Shaping an antibody Fv against 8-oxo-dGTP diphosphatase

Our target is an 8-oxo-dGTP diphosphatase from Bacillales. The site is a helix with an exposed tryptophan among charged side chains, together with the loops on either side, one of them rich in glutamate. None of the binders we will see has been made or assayed, so both structures and binding effects are predictions.

Here is the target: MEMIKYTQLGVYGVLVKNDKVLLIKKARGPHTGKWDFPGGSIEFGEEPYETLKREFWEETGITSLKGLLHDSISYTLVYPYNDTQLEELHHIGIIYNVSLPDVSFELKTDGDGIDSDGAEWIEIKQLNSLALPPFVKKIMLGHY

And here is the starting Fv: VH: EVQLVESGGGLVQPGGSLRLSCAASGFTFSKYAMSWVRQAPGKGLEWVSVISRKGRTAYADSVKGRFTISRHNSKNTLYLQMNSLRAEDTAVYYCARSNLRRIVWGQGTTVTVSS VL: DIVMTQSPSFLSASVGDRVTITCRASQGIEDPDVAWYQQKPGKAPKLLIYAASRLKSGVPSRFSGSGSGTEFTLTISSLQPEDFATYYCQQDFSFVKPTFGQGTKLEIK

Structure prediction before any mutation:
């Protein structure tokens, strides 16, 4: 089988509240069905913080957040691209710790977005029983 | 060359409906959020609606429930369905590519709501 | 929502003058993604300044932007006849609800 190698640079946010972490269920790609941090690829010309804000809105409906840069991490993964080709992904992630501002003015906004997009608050104690991609394992479970 | 060309404006009576289109070219349409912004005669710019790459939508309170933004990525086209039109909806409507630093504007299409 | 308030609403000045237009945000912005636009009658807005202070490619260097927190300014260092226009600030921190200042009409005598 031929192997195609590529690098993906993404931005992801870790939002923890009341012993739960906000995760999304992946619908596509090598991690389909796994629970990942909200985030995605940096678009040409975006600062990483802009990517964070855009991906959080698109995936969770959250429109107001504060992010503090936490870490940069990576992994490689080989997976079938199609019946005759493999891909090797080098995934580089810029990781932010995310918090929500004071919720007194955002109560109605929060109710509009999260439930409709596959984002869920997941108990941190239950992460070991879920299918998780490498960034979530590294950050939440210490599996570097 | 990035271009956005609006069409579908015109004169319509109050309570009527109109559908605006925006034809996009010169960029990968499916990779960008798209917006409508309007400007009433002699007035400033007012954001109307946005649609994300993944189809999530948001609306200004003044149009919520009456206007529907949509996109057809394979046709490189953005739409605004405007129902229950009011005189205060009279404006030039601009299509815009909504990536923060690289906002691209169309020429605008004029909607006039009048008896 | 963040309200952007421009001052002055109207400004008259002569060719060669230095002019300053101010835009105030209703709350502080930690990551000030403020843009400035020029609009001439019958035309779409044209981006001048983004990220509060960065000049768009092709815009004359007499335009500059500055500011942080709640107060942002657009400066034209030496006013030219073609700078007759209306100027808008924009805060675009969120895709969902960008907000515009009400505009400043600049007339040149």
């Amino acid at each position: 089988m031929e192997m195609i190698k590529y690098t993906q640079l993404g931005v992801y946010g870790v939002l923890v509240k009341n012993d739960k972490v906000l995760l999304i269920k992946k619908a596509r790609g090598p991690h389909t069905g796994k629970w990942d941090f909200p985030g995605g690829s940096i678009e040409f010309g975006e600062e990483p913080y802009e990517t964070l804000k855009r991906e959080f809105w698109e995936e969770t409906g959250i429109t107001s957040l504060k992010g503090l840069l936490h870490d940069s991490i990576s992994y490689t993964l080989v997976y079938p691209y199609n019946d005759t080709q493999l891909e090797e992904l080098h995934h580089i992630g810029i990781i932010y710790n995310v918090s929500l501002p004071d919720v007194s003015f955002e109560l109605k906004t929060d109710g509009d977005g999260i439930d409709s997009d596959g984002a869920e608050w997941i108990e941190i104690k239950q992460l070991n029983s879920l299918a998780l991609p490498p960034f979530v394992k590294k950050i939440m479970l210490g599996h570097y | 060359e990035v271009q956005l060309v609006e069409s579908g404006g015109g004169l319509v009576q109050p309570g009527g409906s109109l559908r605006l289109s925006c034809a996009a070219s010169g960029f990968t349409f499916s990779k960008y959020a798209m917006s409508w912004v309007r400007q009433a005669p002699g007035k400033g710019l007012e954001w109307v609606s946005v649609i994300s790459r993944k189809g999530r939508t948001a609306y200004a309170d003044s149009v919520k429930g009456r206007f529907t933004i949509s996109r057809h990525n394979s046709k490189n086209t953005l739409y605004l369905q405007m129902n229950s039109l009011r005189a205060e909806d009279t404006a030039v409507y601009y299509c815009a590519r909504s990536n923060l630093r690289r906002i691209v504007w169309g020429q605008g299409t004029t909607v006039t709501v009048s008896s | 929502d963040i309200v952007m308030t421009q001052s002055p609403s109207f400004l008259s000045a002569s060719v060669g003058d230095r002019v300053t237009i101010t835009c105030r945000a209703s709350q502080g912005i930690e990551d000030p993604d403020v843009a400035w636009y020029q609009q001439k009658p019958g035309k779409a807005p044209k981006l001048l300044i983004y990220a509060a202070s960065r000049l768009k490619s092709g815009v004359p260097s007499r335009f500059s932007g500055s500011g942080s927190g709640t107060e942002f300014t657009l400066t034209i260092s030496s006013l030219q006849p073609e700078d007759f226009a209306t100027y808008y600030c924009q805060q675009d921190f969120s895709f969902v609800k960008p907000t515009f200042g009400q505009g400043t009409k600049l007339e040149i005598k």

Numbering runs sequentially along each chain, with no antibody scheme. Binder residues are called heavy or light, and all others belong to the target.

At the start, heavy V50, S52 and R56 and light F95 and V96 gather around target W57. Salt bridges surround that cluster: heavy R53 pairs with target E43, E55 and E58, heavy R101 with target E50, and light D31 with target K53. Each variant is compared with the best design so far, which we call the parent.

We begin with light D31E/F93E/F95Y, which is predicted to be neutral, so the parent stays. In the parent, light D31 lies against target Y49 as well as pairing with K53, light F93 grazes target K53 and L65, and light F95 rests on target R54 and W57. The variant lengthens one acid, adds another and gives a ring a hydroxyl. It cannot be placed reliably on the target, so contacts do not explain the tie.

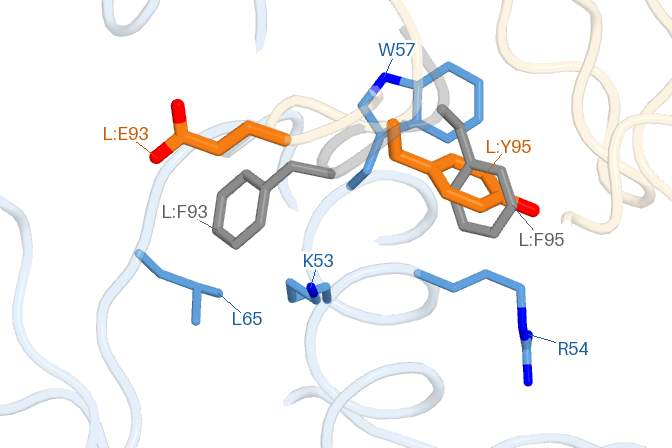
Light F95Y and F93E are overlaid on the parent's pose near target K53, R54, W57 and L65, with old side chains gray, new ones orange and target residues blue. Throughout, dashed lines are the polar contacts of just the one model drawn; a bond that most other predictions lack is treated as absent in the text.

Next comes light S94D, and the predicted effect is positive. The serine only brushes target T63, whereas the aspartate forms a hydrogen bond with it, plausibly because a carboxylate reaches farther and is a good acceptor. Elsewhere, light F93 settles against target P101, and heavy K54 loses its salt bridge to target E59. This variant becomes the parent.

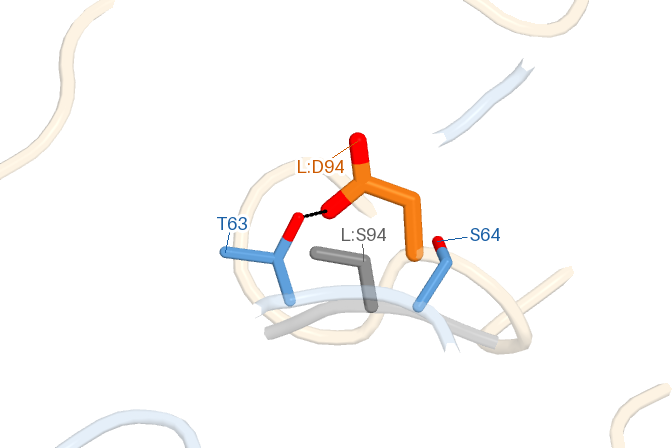
Light S94D is shown beside target T63 and S64, with the old binder overlaid on the new pose.

With heavy R56V and light E30D, computed binding goes down sharply. The parent's arginine lies along target W57 and G61, hydrogen-bonds to the W57 backbone and pairs with D117, while light E30 hardly reaches target Y49 and K66. The variant has no dependable pose. Valine lacks arginine's reach and charge, making it the likelier culprit, though this pair cannot separate the two changes.

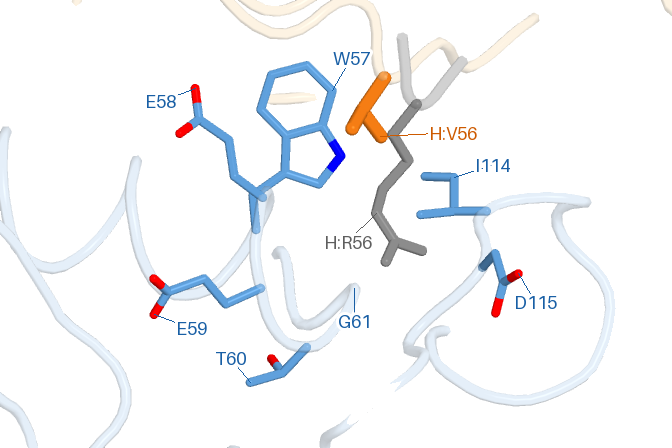
Heavy R56V is shown near target W57, E58 and G61.

Heavy S52F with light D94E is predicted to be severely damaging. In the parent, the small serine sits against target W57 and the aspartate bonds to T63. A phenyl ring may crowd the tryptophan, and a longer acid may miss its partner, but without a trustworthy model of the variant both ideas remain guesses.

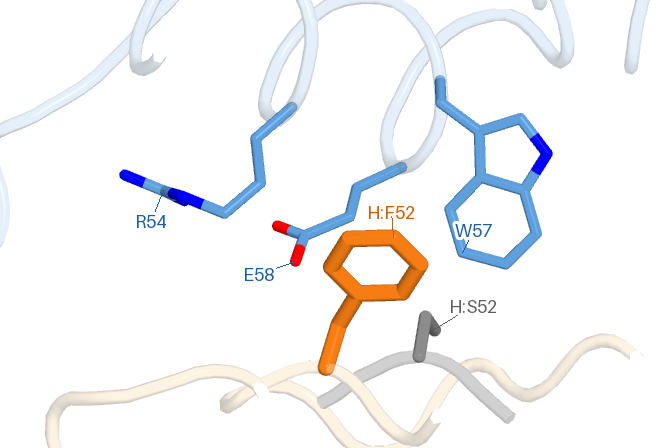
Heavy S52F is shown with target R54, W57 and E58.

When we try light F93G, the modelled interaction gets weaker. The phenylalanine covers target S64, L65 and P101, and the glycine variant finds no settled placement. Removing the ring probably costs that packing, and may also loosen light CDR3.

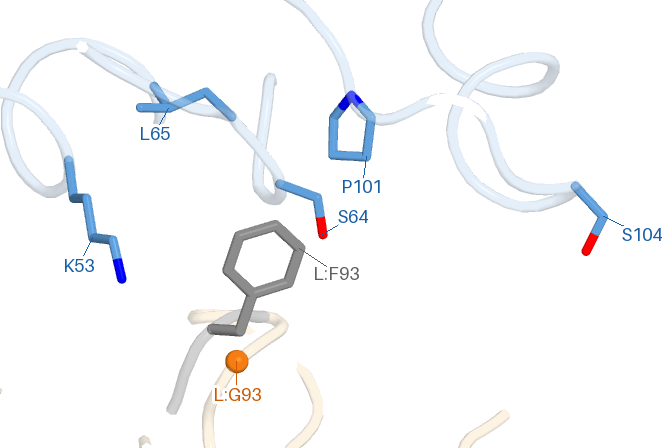
Light F93G is shown near target S64, L65 and P101.

For heavy V50H, the predicted effect is strongly negative. Valine gives target W57 a compact, nonpolar neighbour. Histidine is larger and more polar, so it presumably fits that space poorly, although its own contacts cannot be read with confidence.

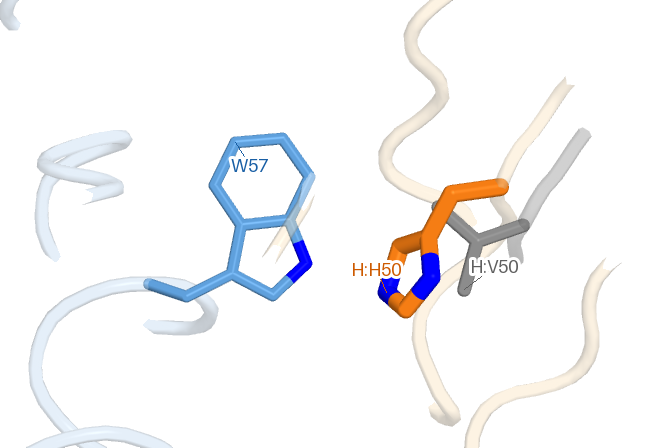
Heavy V50H is shown next to target W57.

Light F93D is predicted to be highly deleterious. Again the ring that meets target S64, L65 and P101 is gone, and again no reliable pose emerges. The loss is larger than with glycine, which suggests that a charge beside leucine and proline adds a penalty beyond the missing packing.

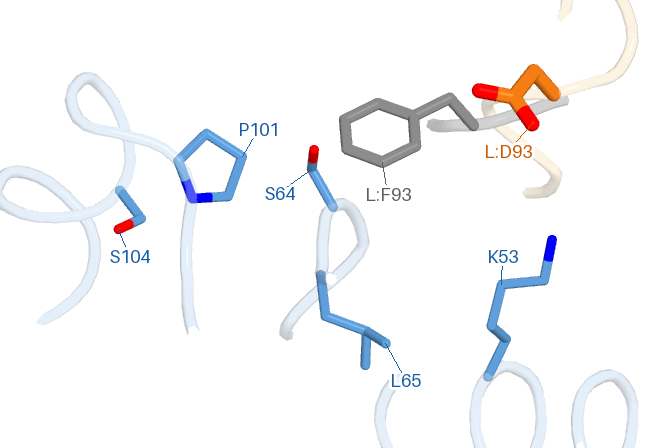
Light F93D is shown near target S64, L65 and P101.

Light D94N is predicted to be tolerated, with essentially no change. Asparagine keeps the hydrogen bond to target T63, so in this parent the bond seems to matter more than the negative charge. We keep the aspartate.

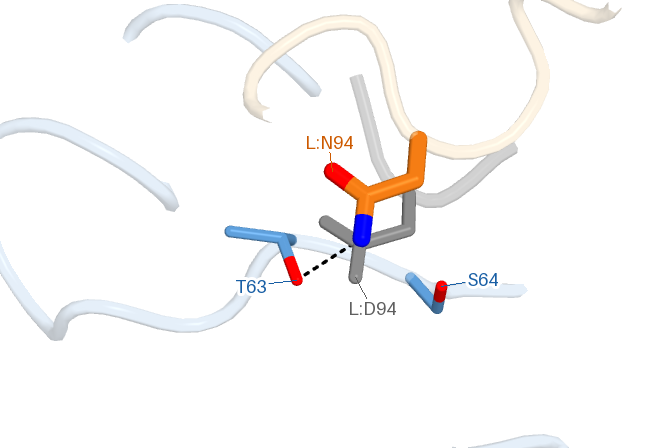
Light D94N is shown beside target T63 and S64.

Now take heavy R101L/R102S, where computed binding goes up. Heavy R101 had a salt bridge to target E50, and heavy R102 had no lasting contact. The new leucine lies against target G45 and E47 and makes a main-chain hydrogen bond with G45, while the serine touches F44. Their neighbours join in: heavy N99 bonds to the backbone of target F44 and contacts G45, and heavy L100 pairs backbone to backbone with target G45. Light D94, meanwhile, loses its bond to target T63.

It appears that shorter side chains let heavy CDR3 lie close along this loop, which can be worth more than a salt bridge even on an acidic surface. We cannot divide the credit, and both changes go forward.

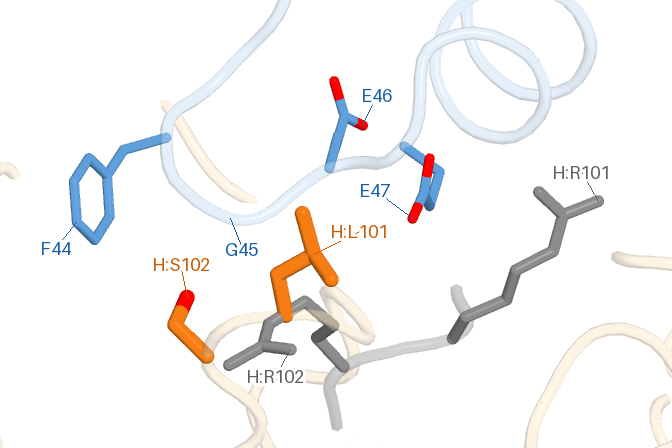
Heavy R101L/R102S is shown along target F44, G45, E46 and E47, with the old binder overlaid on the new pose.

On this parent, heavy R56T with light F93Q makes the modelled interaction much weaker. The arginine had rested on target W57 and E58 and bonded to the E58 backbone. The phenylalanine had contacted target P101, with a backbone hydrogen bond to S64. The variant's placement is uncertain, but a short threonine and a polar glutamine plausibly give up packing at two places at once.

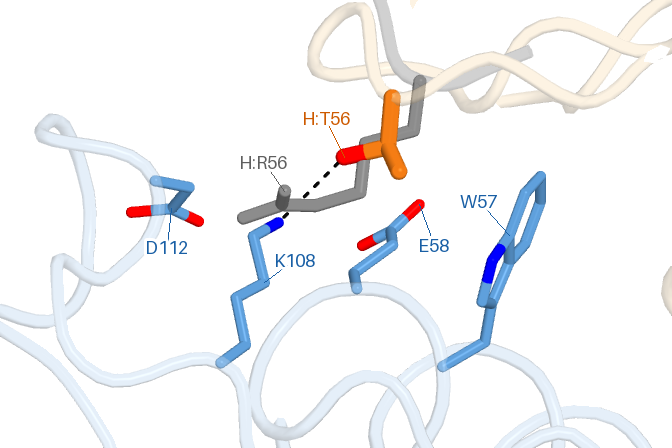
Heavy R56T is shown with target W57, E58, K108 and D112.

Heavy R56V alone is predicted to be deleterious. Valine still touches target W57, but its side chain cannot donate a hydrogen bond to the E58 backbone. The surrounding contacts shift: heavy S52 bonds to target E58 and heavy K54 pairs with target E55 and E58, while heavy R53 lets go of target E58 and light F95 of target I62. The new contacts apparently do not repay the losses.

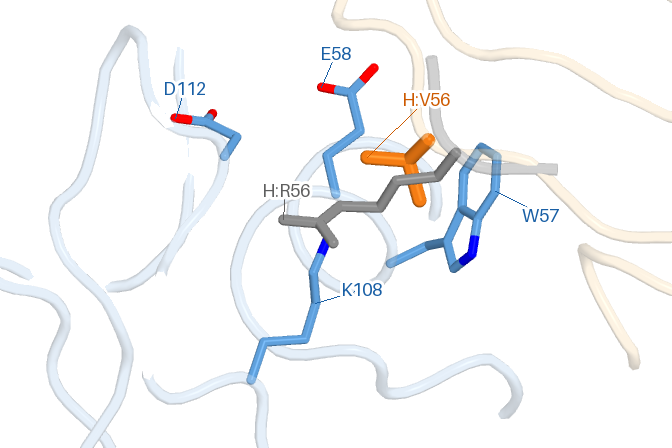
Heavy R56V is shown with target W57, E58, K108 and D112.

Combine heavy S98E/S102H with light D94S, and computed binding falls steeply. In the parent, heavy S98 just reaches target E50, heavy S102 meets target F44, and light D94 skims target T63 and S64. A glutamate might be repelled by E50, and a histidine might crowd F44, but there is no credible pose to check either idea against.

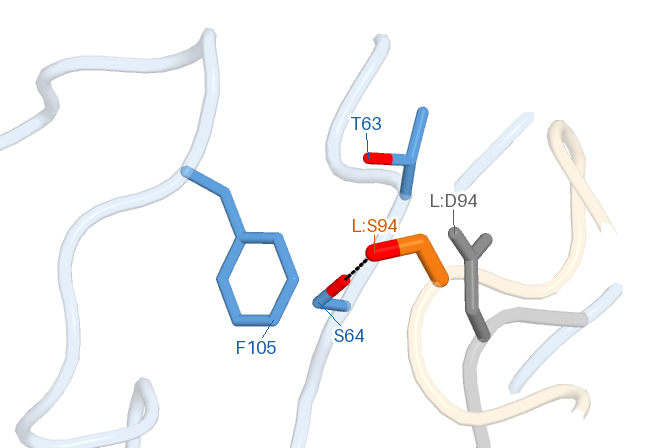
Light D94S is shown near target T63, S64 and F105.

Heavy A33V/L100R with light F95Y is predicted to be advantageous. Heavy A33 had no steady contact, whereas valine reaches target R54 and W57, perhaps filling a gap. Heavy R100 keeps the leucine's packing and backbone hydrogen bond with target E50 but loses the main-chain bond to G45. Its charge may suit the acidic surroundings, though no salt bridge appears.

Light Y95 retains the main-chain bond to target T63 and contact with K53 and W57, gaining R54 while giving up packing on I62 through L65. Heavy Y32 also gains a bond to the backbone of target F44. All three changes are carried forward together.

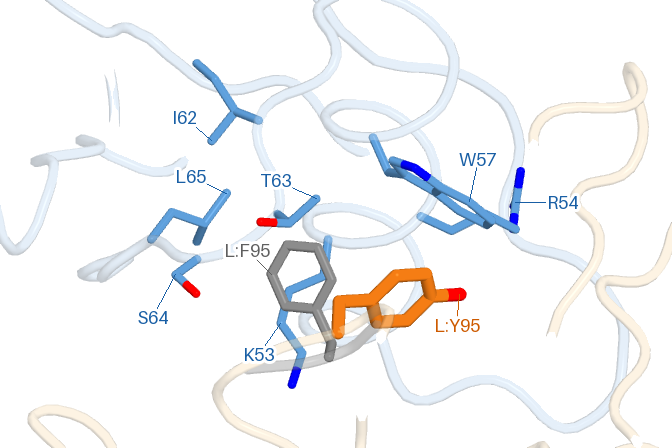
Light F95Y is shown among target K53, R54, W57 and I62 through L65.

For heavy R100L with light D94Y, the predicted effect is markedly negative. Leucine keeps the backbone bond to target E50 but no longer packs there, and the tyrosine contacts E50, away from the aspartate's place by T63 and S64. Heavy Y32 loses its bond to target F44, and light F93 its bond to target S64. Since leucine served in earlier parents, the bulky tyrosine may be shifting the interface, but neither change is isolated.

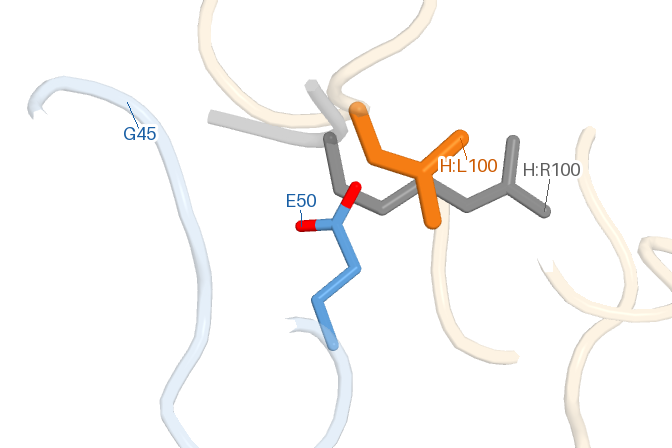
Heavy R100L is shown beside target G45 and E50.

We return to heavy R56V on the current parent, and the modelled interaction weakens. Here the arginine lies against target W57 and E58, bonds to both backbones and pairs with D112 and D117. Valine keeps only the W57 contact. Two backgrounds now suggest that nonpolar packing alone is not enough at this position.

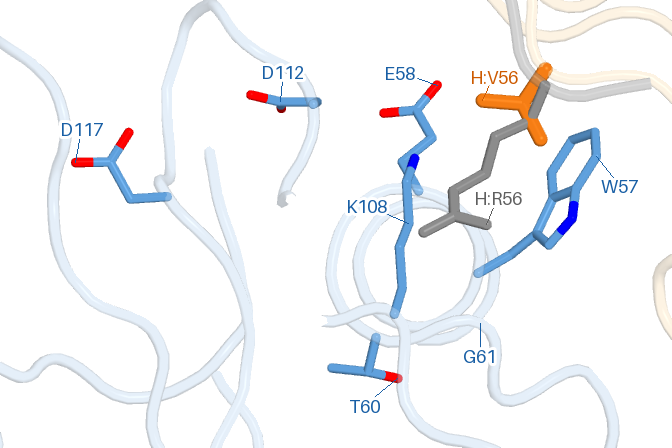
Heavy R56V is shown with target W57, E58, D112 and D117.

Heavy R56V/N99E with light D92S is predicted to be very damaging. Besides the arginine's network, the parent has heavy N99 against target G45, and light D92 holding target K53 through a salt bridge and a backbone hydrogen bond. The variant cannot be positioned with confidence. It fares worse than heavy R56V alone, perhaps through losing the K53 pairing or bringing an acid to an acidic loop.

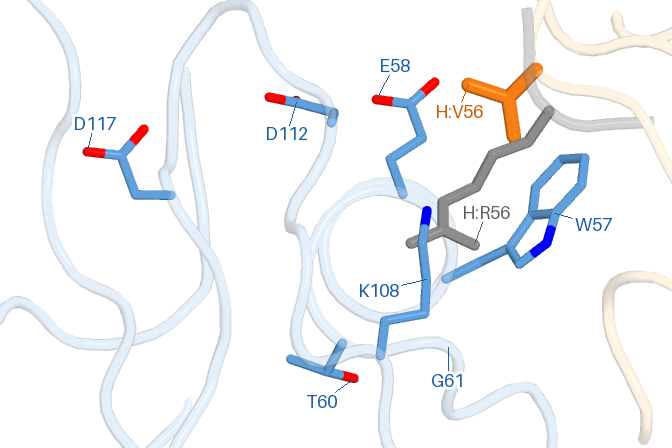
Heavy R56V, one of this variant's changes, is shown near target W57, E58, D112 and D117.

The best design overall therefore carries heavy A33V/L100R/R101L/R102S and light S94D/F95Y. Its predicted binding is far better than that of the start, and its interface is modelled with confidence.

Here is its sequence: VH: EVQLVESGGGLVQPGGSLRLSCAASGFTFSKYVMSWVRQAPGKGLEWVSVISRKGRTAYADSVKGRFTISRHNSKNTLYLQMNSLRAEDTAVYYCARSNRLSIVWGQGTTVTVSS VL: DIVMTQSPSFLSASVGDRVTITCRASQGIEDPDVAWYQQKPGKAPKLLIYAASRLKSGVPSRFSGSGSGTEFTLTISSLQPEDFATYYCQQDFDYVKPTFGQGTKLEIK

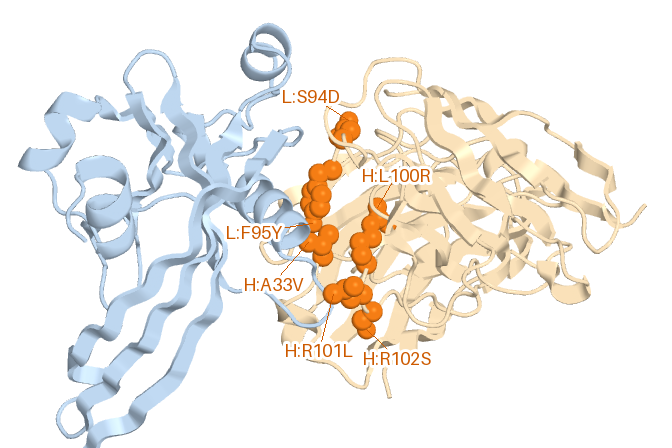
The whole final complex is shown with the target pale blue, the binder pale orange and the side chains that differ from the start as orange spheres.

So what does this target want? The predictions favor a snug enclosure for target W57, with compact side chains at heavy V33, V50 and S52 and light V96, and an aromatic ring at light 95. They favor arginine at heavy 56, long enough to reach both backbone oxygens and target aspartates, alongside heavy R53 among the glutamates. In heavy CDR3 they favor R100 against target E50, followed by leucine and serine lying along target F44 to E47. The light chain does best with phenylalanine at 93 against target P101 and a small polar residue such as aspartate at 94, and it keeps an acid at 92 facing target K53.

The predictions argue against replacing heavy R56 with a short side chain, removing the ring of light F93, or putting histidine at heavy 50. More tentatively, because those changes came in combinations, they also disfavor bulk at heavy 52 or light 94, and new acids in heavy CDR3 where it faces the target's glutamates.